# Nanobody substitutions at a loop surface of ClpS

The nanobody covers a surface formed mainly by two loops of ClpS, the bacterial ATP-dependent Clp protease adapter protein. Aromatic and proline rings lie there beside acidic side chains and lysines.

Target sequence: MSIKDLTIEKTKTRLKEPKKYKVVMYNDDFTPMDFVVYILVNIFRKKHDDATNIMMKVHKEGSAVVGTYSYDIAVTKVEKANFLAKEEGFPFKIKVQEA

Starting nanobody: QVQLVESGGGLVQAGDSLRLSCAASGRTSNILSMGWFRQAPGKERERVASITLRGGITDYADSVKGRFTISRDNAKRTLYLQMNTLKPEDTAVYYCAAGDVDGTTYWGQGTQVTVSS

Folding the sequences together gives this model.
């Protein structure tokens, strides 16, 4: 095995896309629309129109994918969102799942 | 686990007021929010008003803002909806509801409110 072959194998392995995780938001009957939009805009960096569309999909379908991120980023964003919801007292749910 | 019993519905004329009550019992320690929902014939159930139990944060449907007021008493086991300036469009079955930490909603049986023109 030549040095170039080993380099190509290492490069090919590094070019394998890192495992991605989806963030899924779930519907509930009490969390206000304004809070949901706030979370999507300020934590997940959605434009307001996109945040509204995700919120409506959550309401209509029971859940929606908010975005896809690396593990550390997905967990950090989800933890921040759940912390804010807990501070307000809302039954808001958002979770990390393998993509 | 959580029982919700509504009262105070009835037949009134447009412009009248009504006050709905909801007595909560059972295992209420995990309840985070309570609220009132309504369903008119042929329509989907809609949220009317909600309140968080910890901070008392209220939220209202646009159609009732300024006319309806949600509140709890000091014992925090009875939820109220004060409905002022009632309109025929407010005619519906009104449900008390409670949301727990897991996102589960408990529903009352409903009380009919009918507003004649």
């Amino acid at each position: 095995m030549s040095i170039k072959d080993l380099t190509i194998e290492k490069t090919k392995t590094r070019l394998k896309e890192p495992k991605k995780y989806k963030v899924v938001m779930y519907n509930d009957d009490f969390t206000p629309m304004d809070f949901v939009v706030y979370i999507l805009v300020n934590i997940f960096r959605k434009k307001h129109d996109d945040a509204t569309n995700i919120m409506m999909k959550v309401h209509k379908e029971g859940s929606a994918v908010v975005g896809t991120y690396s593990y550390d980023i997905a967990v950090t964003k989800v933890e921040k969102a759940n912390f804010l919801a807990k501070e307000e007292g809302f039954p808001f749910k958002i979770k990390v799942q393998e993509a | 686990q959580v029982q919700l019993v509504e009262s105070g519905g009835g037949l009134v004329q447009a412009g009248d007021s009504l006050r709905l009550s909801c007595a909560a019992s059972g295992r209420t320690s995990n309840i985070l929010s309570m609220g009132w929902f309504r369903q008119a014939p042929g329509k989907e159930r809609e949220r009317v008003a909600s309140i968080t139990l910890r901070g008392g944060i209220t939220d209202y449907a646009d159609s009732v803002k300024g006319r309806f007021t949600i509140s709890r008493d000091n014992a925090k086991r009875t939820l109220y909806l004060q409905m002022n300036t009632l309109k025929p469009e407010d005619t519906a079955v009104y449900y008390c509801a409670a949301g727990d930490v897991d996102g589960t909603t408990y529903w009352g049986q409903g009380t009919q409110v009918t507003v004649s023109s």

All structures and outcomes here are computed predictions, assessed at the interface, and none is measured. Each trial modifies the reference, the best design up to that point. Substitutions are always in the binder, and numbering is sequential along each chain rather than by an antibody scheme.

## CDR1 and the surrounding interface

Trial 1 combines Gly35→Asp in CDR1, Ile57→Tyr in CDR2 and Ala97→Gly in CDR3. Gly35 grazes target Phe30, Ala97 packs against that ring, and Ile57 rests on target Glu88. Predicted affinity falls far below that of the starting design. No reliable bound arrangement emerges, so contacts cannot assign the blame.

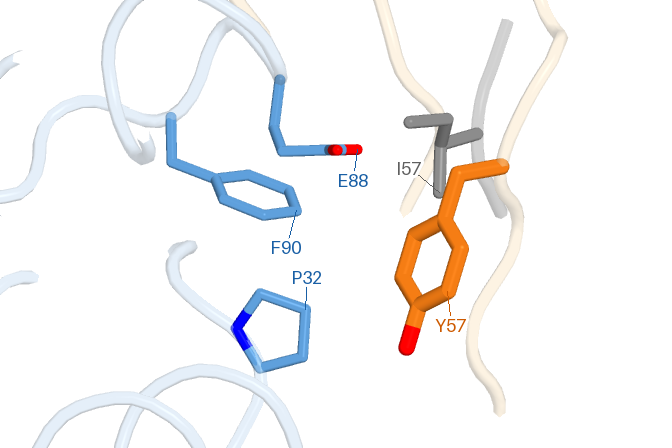
Ile57→Tyr is overlaid on the earlier pose near target Pro32, Glu88 and Phe90, with the old side chain gray, the new one orange and target residues blue. Dashes in these pictures mark polar contacts in a single prediction; the text follows the consensus of the predictions, so the two can differ.

Trial 2 makes Leu32→Ile in CDR1, where leucine contacts target Gly89 and Pro91. The resulting sequence is predicted to bind more tightly and becomes the reference. Isoleucine lies against target Phe90 and Pro91, while binder Ser33 gains a hydrogen bond to the target Gly89 backbone and Ala97 loses its packing on target Phe30. Branching nearer the backbone may fit these rings better.

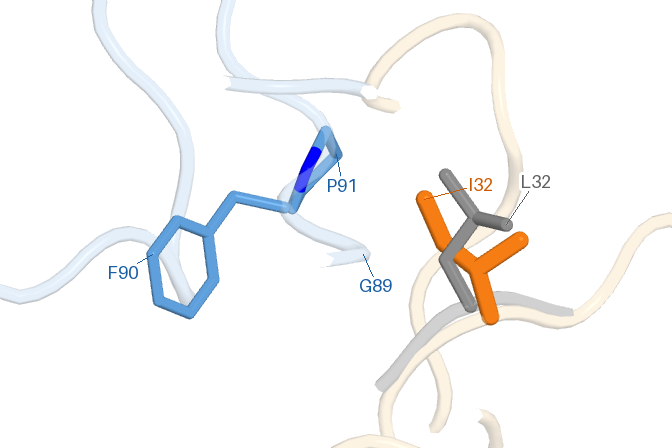
Leu32→Ile is shown beside target Gly89, Phe90 and Pro91.

Trial 3 alters each CDR, with Ser33→Arg, Arg54→Tyr and Asp100→Met. Ser33 contacts target Phe30 and the Gly89 backbone, Arg54 forms a salt bridge with target Glu87, and Asp100 skims target Pro91. The modelled hold on the target loosens greatly, and the reference stands. The variant cannot be placed with confidence; crowding by Arg33 is one possible cause.

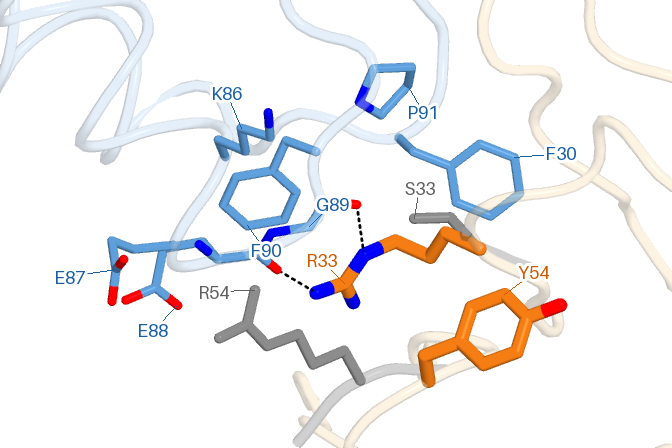
Ser33→Arg and Arg54→Tyr appear with target Phe30 and the stretch from Lys86 to Pro91.

Trial 4 makes Ser33→Ile alone, replacing the serine that touches target Phe30 and hydrogen-bonds to target Gly89. Predicted binding moves upward, and Ile33 is carried forward. It contacts target Phe30, Phe90 and Pro91; binder Thr52 also reaches target Gly89, while Thr105 leaves target Phe30. Burying nonpolar surface across both target loops probably outweighs the lost hydrogen bond.

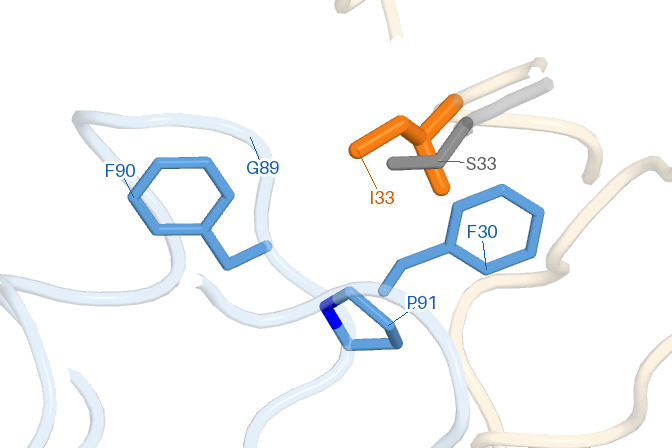
Ser33→Ile is shown among target Phe30, Gly89, Phe90 and Pro91.

## Around target Pro91

Trial 5 introduces Gly99→Arg in CDR3, where glycine only brushes target Phe30. The substitution worsens computed binding sharply and is dropped. Arginine forms a salt bridge with target Asp28 and meets target Phe30 and Pro91, but binder Thr105 loses its hydrogen bond and packing with target Asp29, and Thr52 leaves target Gly89. Accommodating the long side chain may cost more than its contacts return.

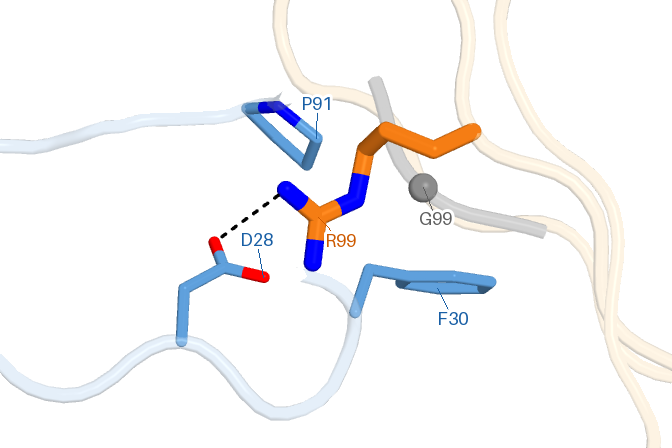
Gly99→Arg is shown with target Asp28, Phe30 and Pro91.

Trial 6 makes Ile32→Asp, replacing the CDR1 side chain that lies against target Phe90 and Pro91. The prediction is a worse binder, so Ile32 stays. Aspartate finds no stable contact, and binder Asp59 comes close to the like charge of target Glu88. A carboxylate is costly to remove from water and probably suits this nonpolar patch poorly.

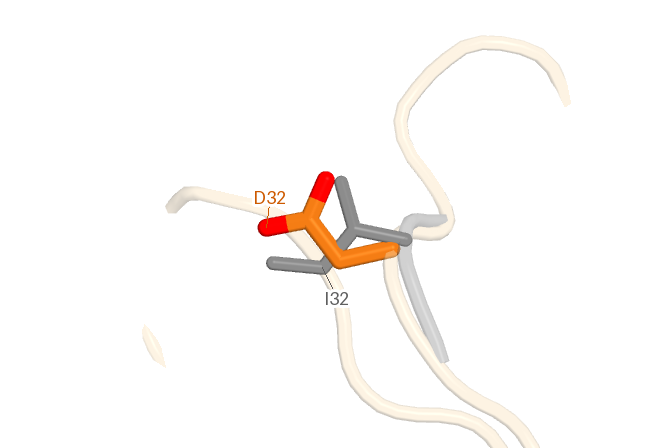
Ile32→Asp is shown with the old binder overlaid on the new pose and no target residue near enough to draw.

## CDR2 and the neighbours of target Phe30

Trial 7 pairs Ser50→Tyr with Gly55→Lys in CDR2. Ser50 scarcely reaches target Phe30, and Gly55 has no lasting contact. Predicted affinity improves, and both substitutions enter the reference. Tyr50 packs against target Phe30, Pro32 and Phe90. Lys55 makes a salt bridge to target Glu87 and a hydrogen bond to its backbone, and binder Arg54 also pairs with that glutamate. Added packing and complementary charge are both plausible contributors, which this trial does not separate.

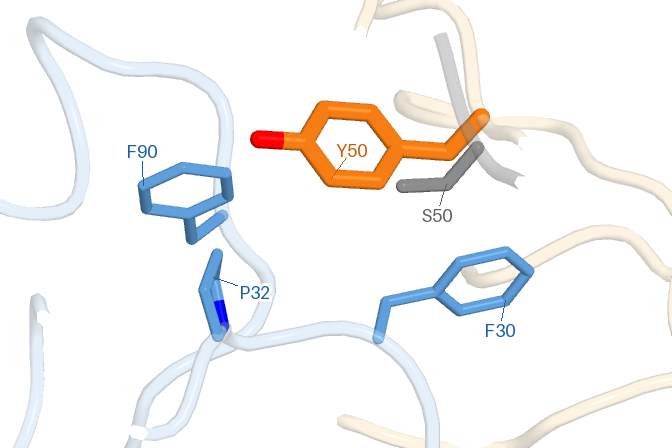
Ser50→Tyr is shown with target Phe30, Pro32 and Phe90.

Trial 8 combines Ile33→Phe in CDR1 with Ala98→Met and Val101→Ile in CDR3. Ile33 contacts target Phe30, Phe90 and Pro91, Ala98 grazes target Phe30, and Val101 makes a backbone hydrogen bond to target Lys93. This sequence is expected to bind far more loosely and is set aside. It yields no dependable pose. All three side chains grow, so crowding is plausible.

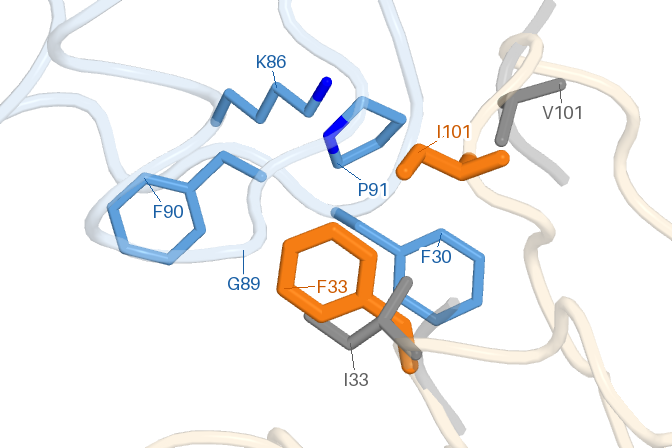
Ile33→Phe and Val101→Ile appear with target Phe30, Lys86, Gly89, Phe90 and Pro91.

Trial 9 makes Ala97→Gly, Gly103→Asp and Thr105→Ile in CDR3. Ala97 rests on target Phe30, Gly103 lightly touches target Asp28 and Pro91, and Thr105 packs and hydrogen-bonds with target Asp29. The predicted hold becomes much looser, and none is kept. Asp103 pairs with target Lys86, Ile105 contacts target Phe30 and Pro91, and binder Lys55 switches its salt bridge from target Glu87 to Glu88. These contacts may fail to repay the loss of the Thr105 hydroxyl and Ala97 methyl group.

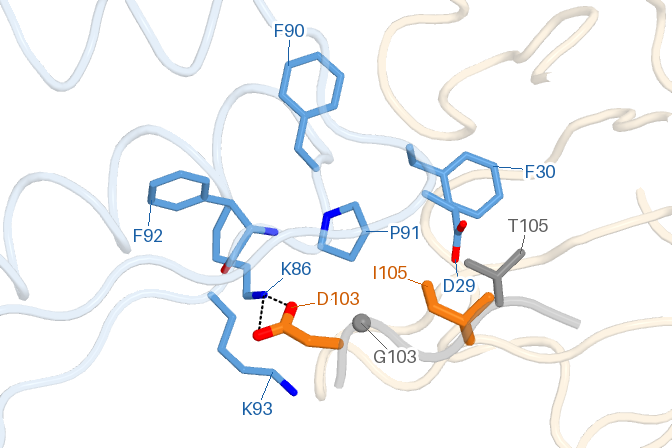
Gly103→Asp and Thr105→Ile appear with target residues including Asp29, Phe30, Lys86 and Pro91.

Trial 10 spans the CDRs with Gly35→Ser, Thr52→Glu and Val101→Ile. The old residues respectively graze target Phe30, rest on target Gly89 and form a backbone hydrogen bond to target Lys93. Computed binding moves steeply downward, leaving the reference unchanged. Ser35 now meets target Phe30, but binder Phe37 and Tyr50 lose that ring, and Ile101 has no stable contact. Glu52 stays on target Gly89. Disturbed aromatic packing or added negative charge near the target's glutamates could be responsible.

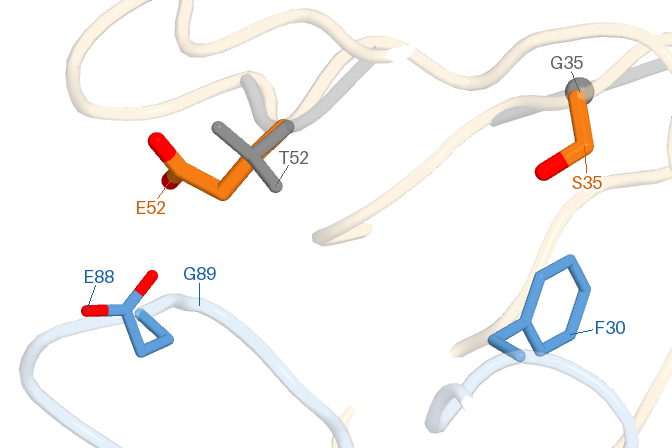
Thr52→Glu and Gly35→Ser are shown with target Phe30, Glu88 and Gly89.

## The target stretch from Glu87 to Pro91

Trial 11 pairs Ile32→Thr in CDR1 with Ile57→Leu in CDR2. Ile32 lies against target Phe90 and Pro91, while Ile57 now only brushes target Glu88. The pair worsens predicted binding and is discarded. Thr32 contacts target Gly89 and hydrogen-bonds to its backbone, Leu57 remains peripheral, and binder Lys55 loses its salt bridge to target Glu87. Together with the aspartate result, this suggests that position 32 prefers a nonpolar side chain.

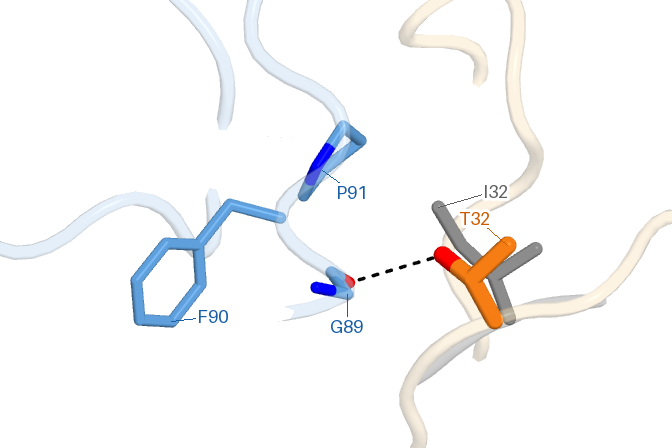
Ile32→Thr is shown beside target Gly89, Phe90 and Pro91.

Trial 12 makes Ile33→Phe alone, at the CDR1 site touching target Phe30, Phe90 and Pro91. The prediction is a far worse binder, and Ile33 remains. No credible pose emerges, so this substitution could by itself account for trial 8. The rigid ring is probably too bulky for the space that isoleucine fills.

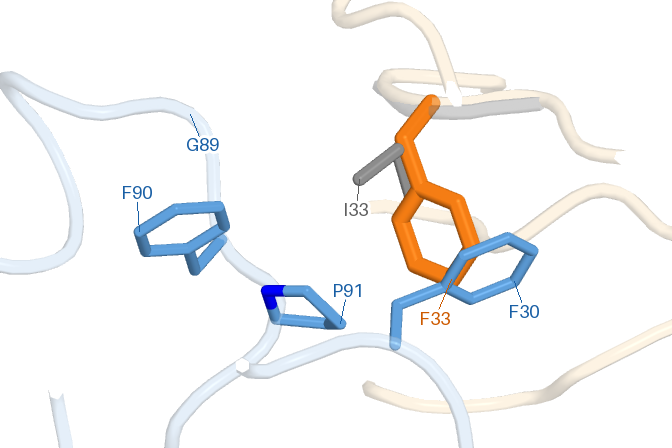
Ile33→Phe is overlaid on the earlier pose beside target Phe30, Gly89, Phe90 and Pro91.

Trial 13 makes Arg54→Ser in CDR2, where arginine forms a salt bridge with target Glu87. Predicted affinity is about the same, and the reference keeps Arg54. Serine makes no persistent contact. The bridge appears to add little, perhaps because binder Lys55 engages the same glutamate.

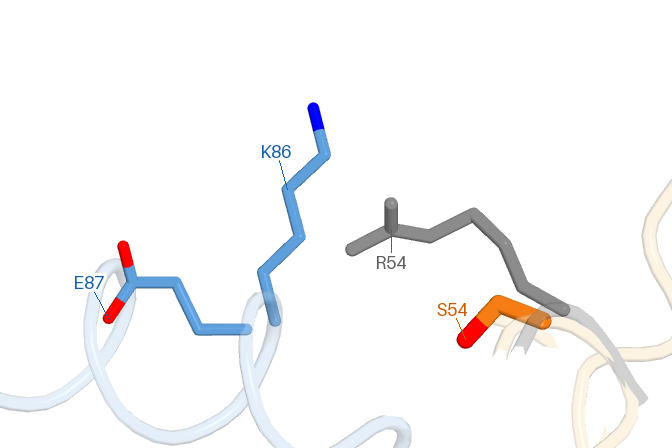
Arg54→Ser is shown with target Lys86 and Glu87.

Trial 14 combines Tyr50→Leu and Arg54→Asn in CDR2. Tyr50 contacts target Phe30, Pro32 and Phe90, and Arg54 pairs with target Glu87. The sequence is predicted to bind about as tightly as the reference and does not replace it. Leu50 retains target Phe30 and Pro32, while binder Thr52 takes up target Phe90. Asn54 hydrogen-bonds to the backbone of target Glu87, whose salt bridge to binder Lys55 is lost. Leucine seems to supply much of the packing that tyrosine provides.

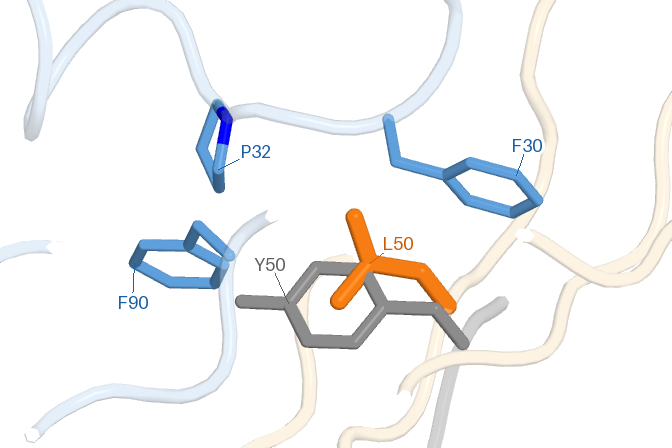
Tyr50→Leu is shown with target Phe30, Pro32 and Phe90.

## CDR3 along target Phe30 and Lys93

Trial 15 pairs Asp102→Asn with Gly103→Val in CDR3. Asp102 makes marginal contact with target Lys93, as Gly103 does with target Asp28 and Pro91. The modelled hold loosens, and neither is kept. Asn102 has no stable partner, Val103 packs against target Asp28, Pro91 and Lys93, and binder Tyr50 loses target Phe30. That loss, or removal of a negative charge near the lysine, may outweigh the new packing.

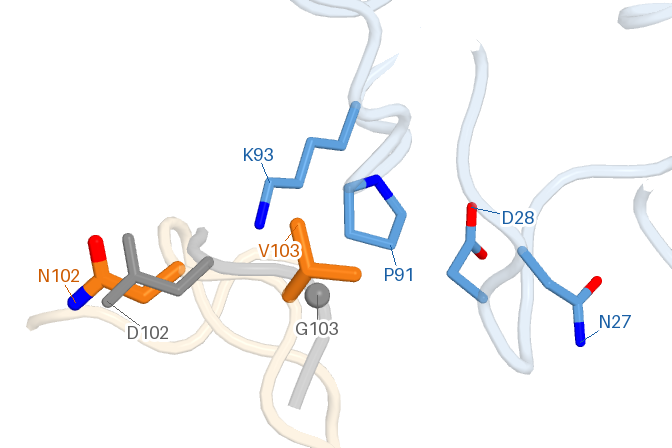
Gly103→Val and Asp102→Asn appear with target Asn27, Asp28, Pro91 and Lys93.

Trial 16 combines Met34→Ser in CDR1 with Ala97→Asp in CDR3. Met34 skims target Phe30, and Ala97 packs against it. Predicted binding turns sharply downward, and the reference stands. The bound arrangement is uncertain. A charge against the ring may be unfavorable, or losing the usually buried methionine may unsettle CDR1.

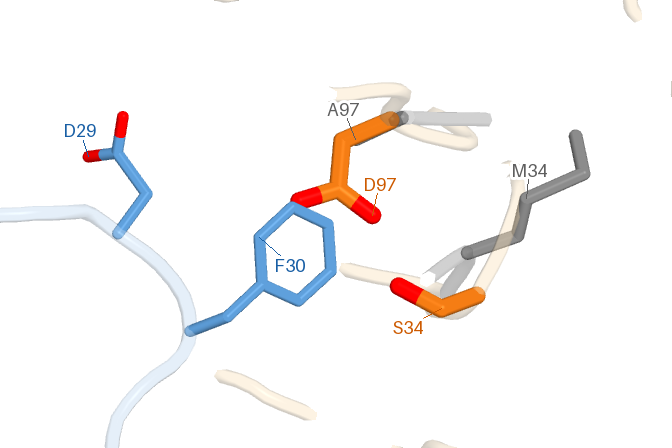
Ala97→Asp and Met34→Ser are overlaid on the earlier pose near target Asp29 and Phe30.

Trial 17 makes Ile57→Arg in CDR2 with Gly99→Ala and Gly103→Tyr in CDR3. The old contacts are all faint: Ile57 with target Glu88, Gly99 with target Phe30, and Gly103 with target Asp28 and Pro91. The combination improves predicted binding and becomes the reference.

Arg57 forms a salt bridge with target Glu88 and lies against target Phe90. Ala99 meets target Phe30 and Pro91, and Tyr103 covers target Pro91, Phe92 and Lys93. Binder Tyr50 and Thr52 give up packing on target Pro32 and Gly89, respectively, and binder Lys55 loses its salt bridge. Fuller contact at the substituted sites probably outweighs these losses, although none can be credited alone.

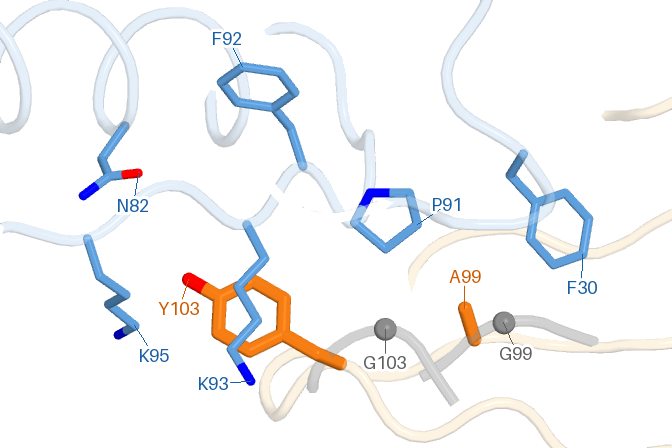
Gly103→Tyr and Gly99→Ala appear with target residues including Phe30, Pro91, Phe92 and Lys93.

## The interface as a whole

The best design is that of trial 17, carrying Leu32→Ile, Ser33→Ile, Ser50→Tyr, Gly55→Lys, Ile57→Arg, Gly99→Ala and Gly103→Tyr. Its interface is modelled with confidence, and its predicted binding is far better than that of the start.

Final nanobody: QVQLVESGGGLVQAGDSLRLSCAASGRTSNIIIMGWFRQAPGKERERVAYITLRKGRTDYADSVKGRFTISRDNAKRTLYLQMNTLKPEDTAVYYCAAADVDYTTYWGQGTQVTVSS

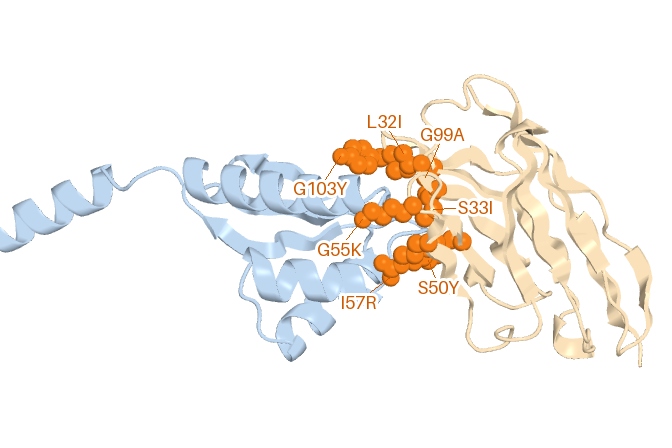
The whole final complex shows the target in pale blue and the binder in pale orange, with side chains that differ from the start as orange spheres.

The predictions favor closely fitted nonpolar coverage of target Phe30, Phe90 and Pro91. Isoleucines at binder positions 32 and 33 have the clearest support, since each helps on its own. Tyrosine or leucine at 50, alanine at 97 and 99, and tyrosine at 103 also suit this surface, on evidence from combined substitutions. Framework Phe37 and Arg47 engage target Asp29 and Phe30 through packing and hydrogen bonds to the backbone, respectively, and framework Trp107 rests on that aspartate.

Positive CDR2 side chains at 55 and 57 accompany predicted gains near target Glu87 and Glu88, although the salt bridge from binder Arg54 appears dispensable. The predictions disfavor aspartate at binder position 32, phenylalanine at 33 and arginine at 99. Less certainly, they argue against threonine at 32 and acidic residues at 35, 52 or 97. They also warn against adding contacts, even salt bridges, that come with a poorer fit around target Asp29 and Phe30.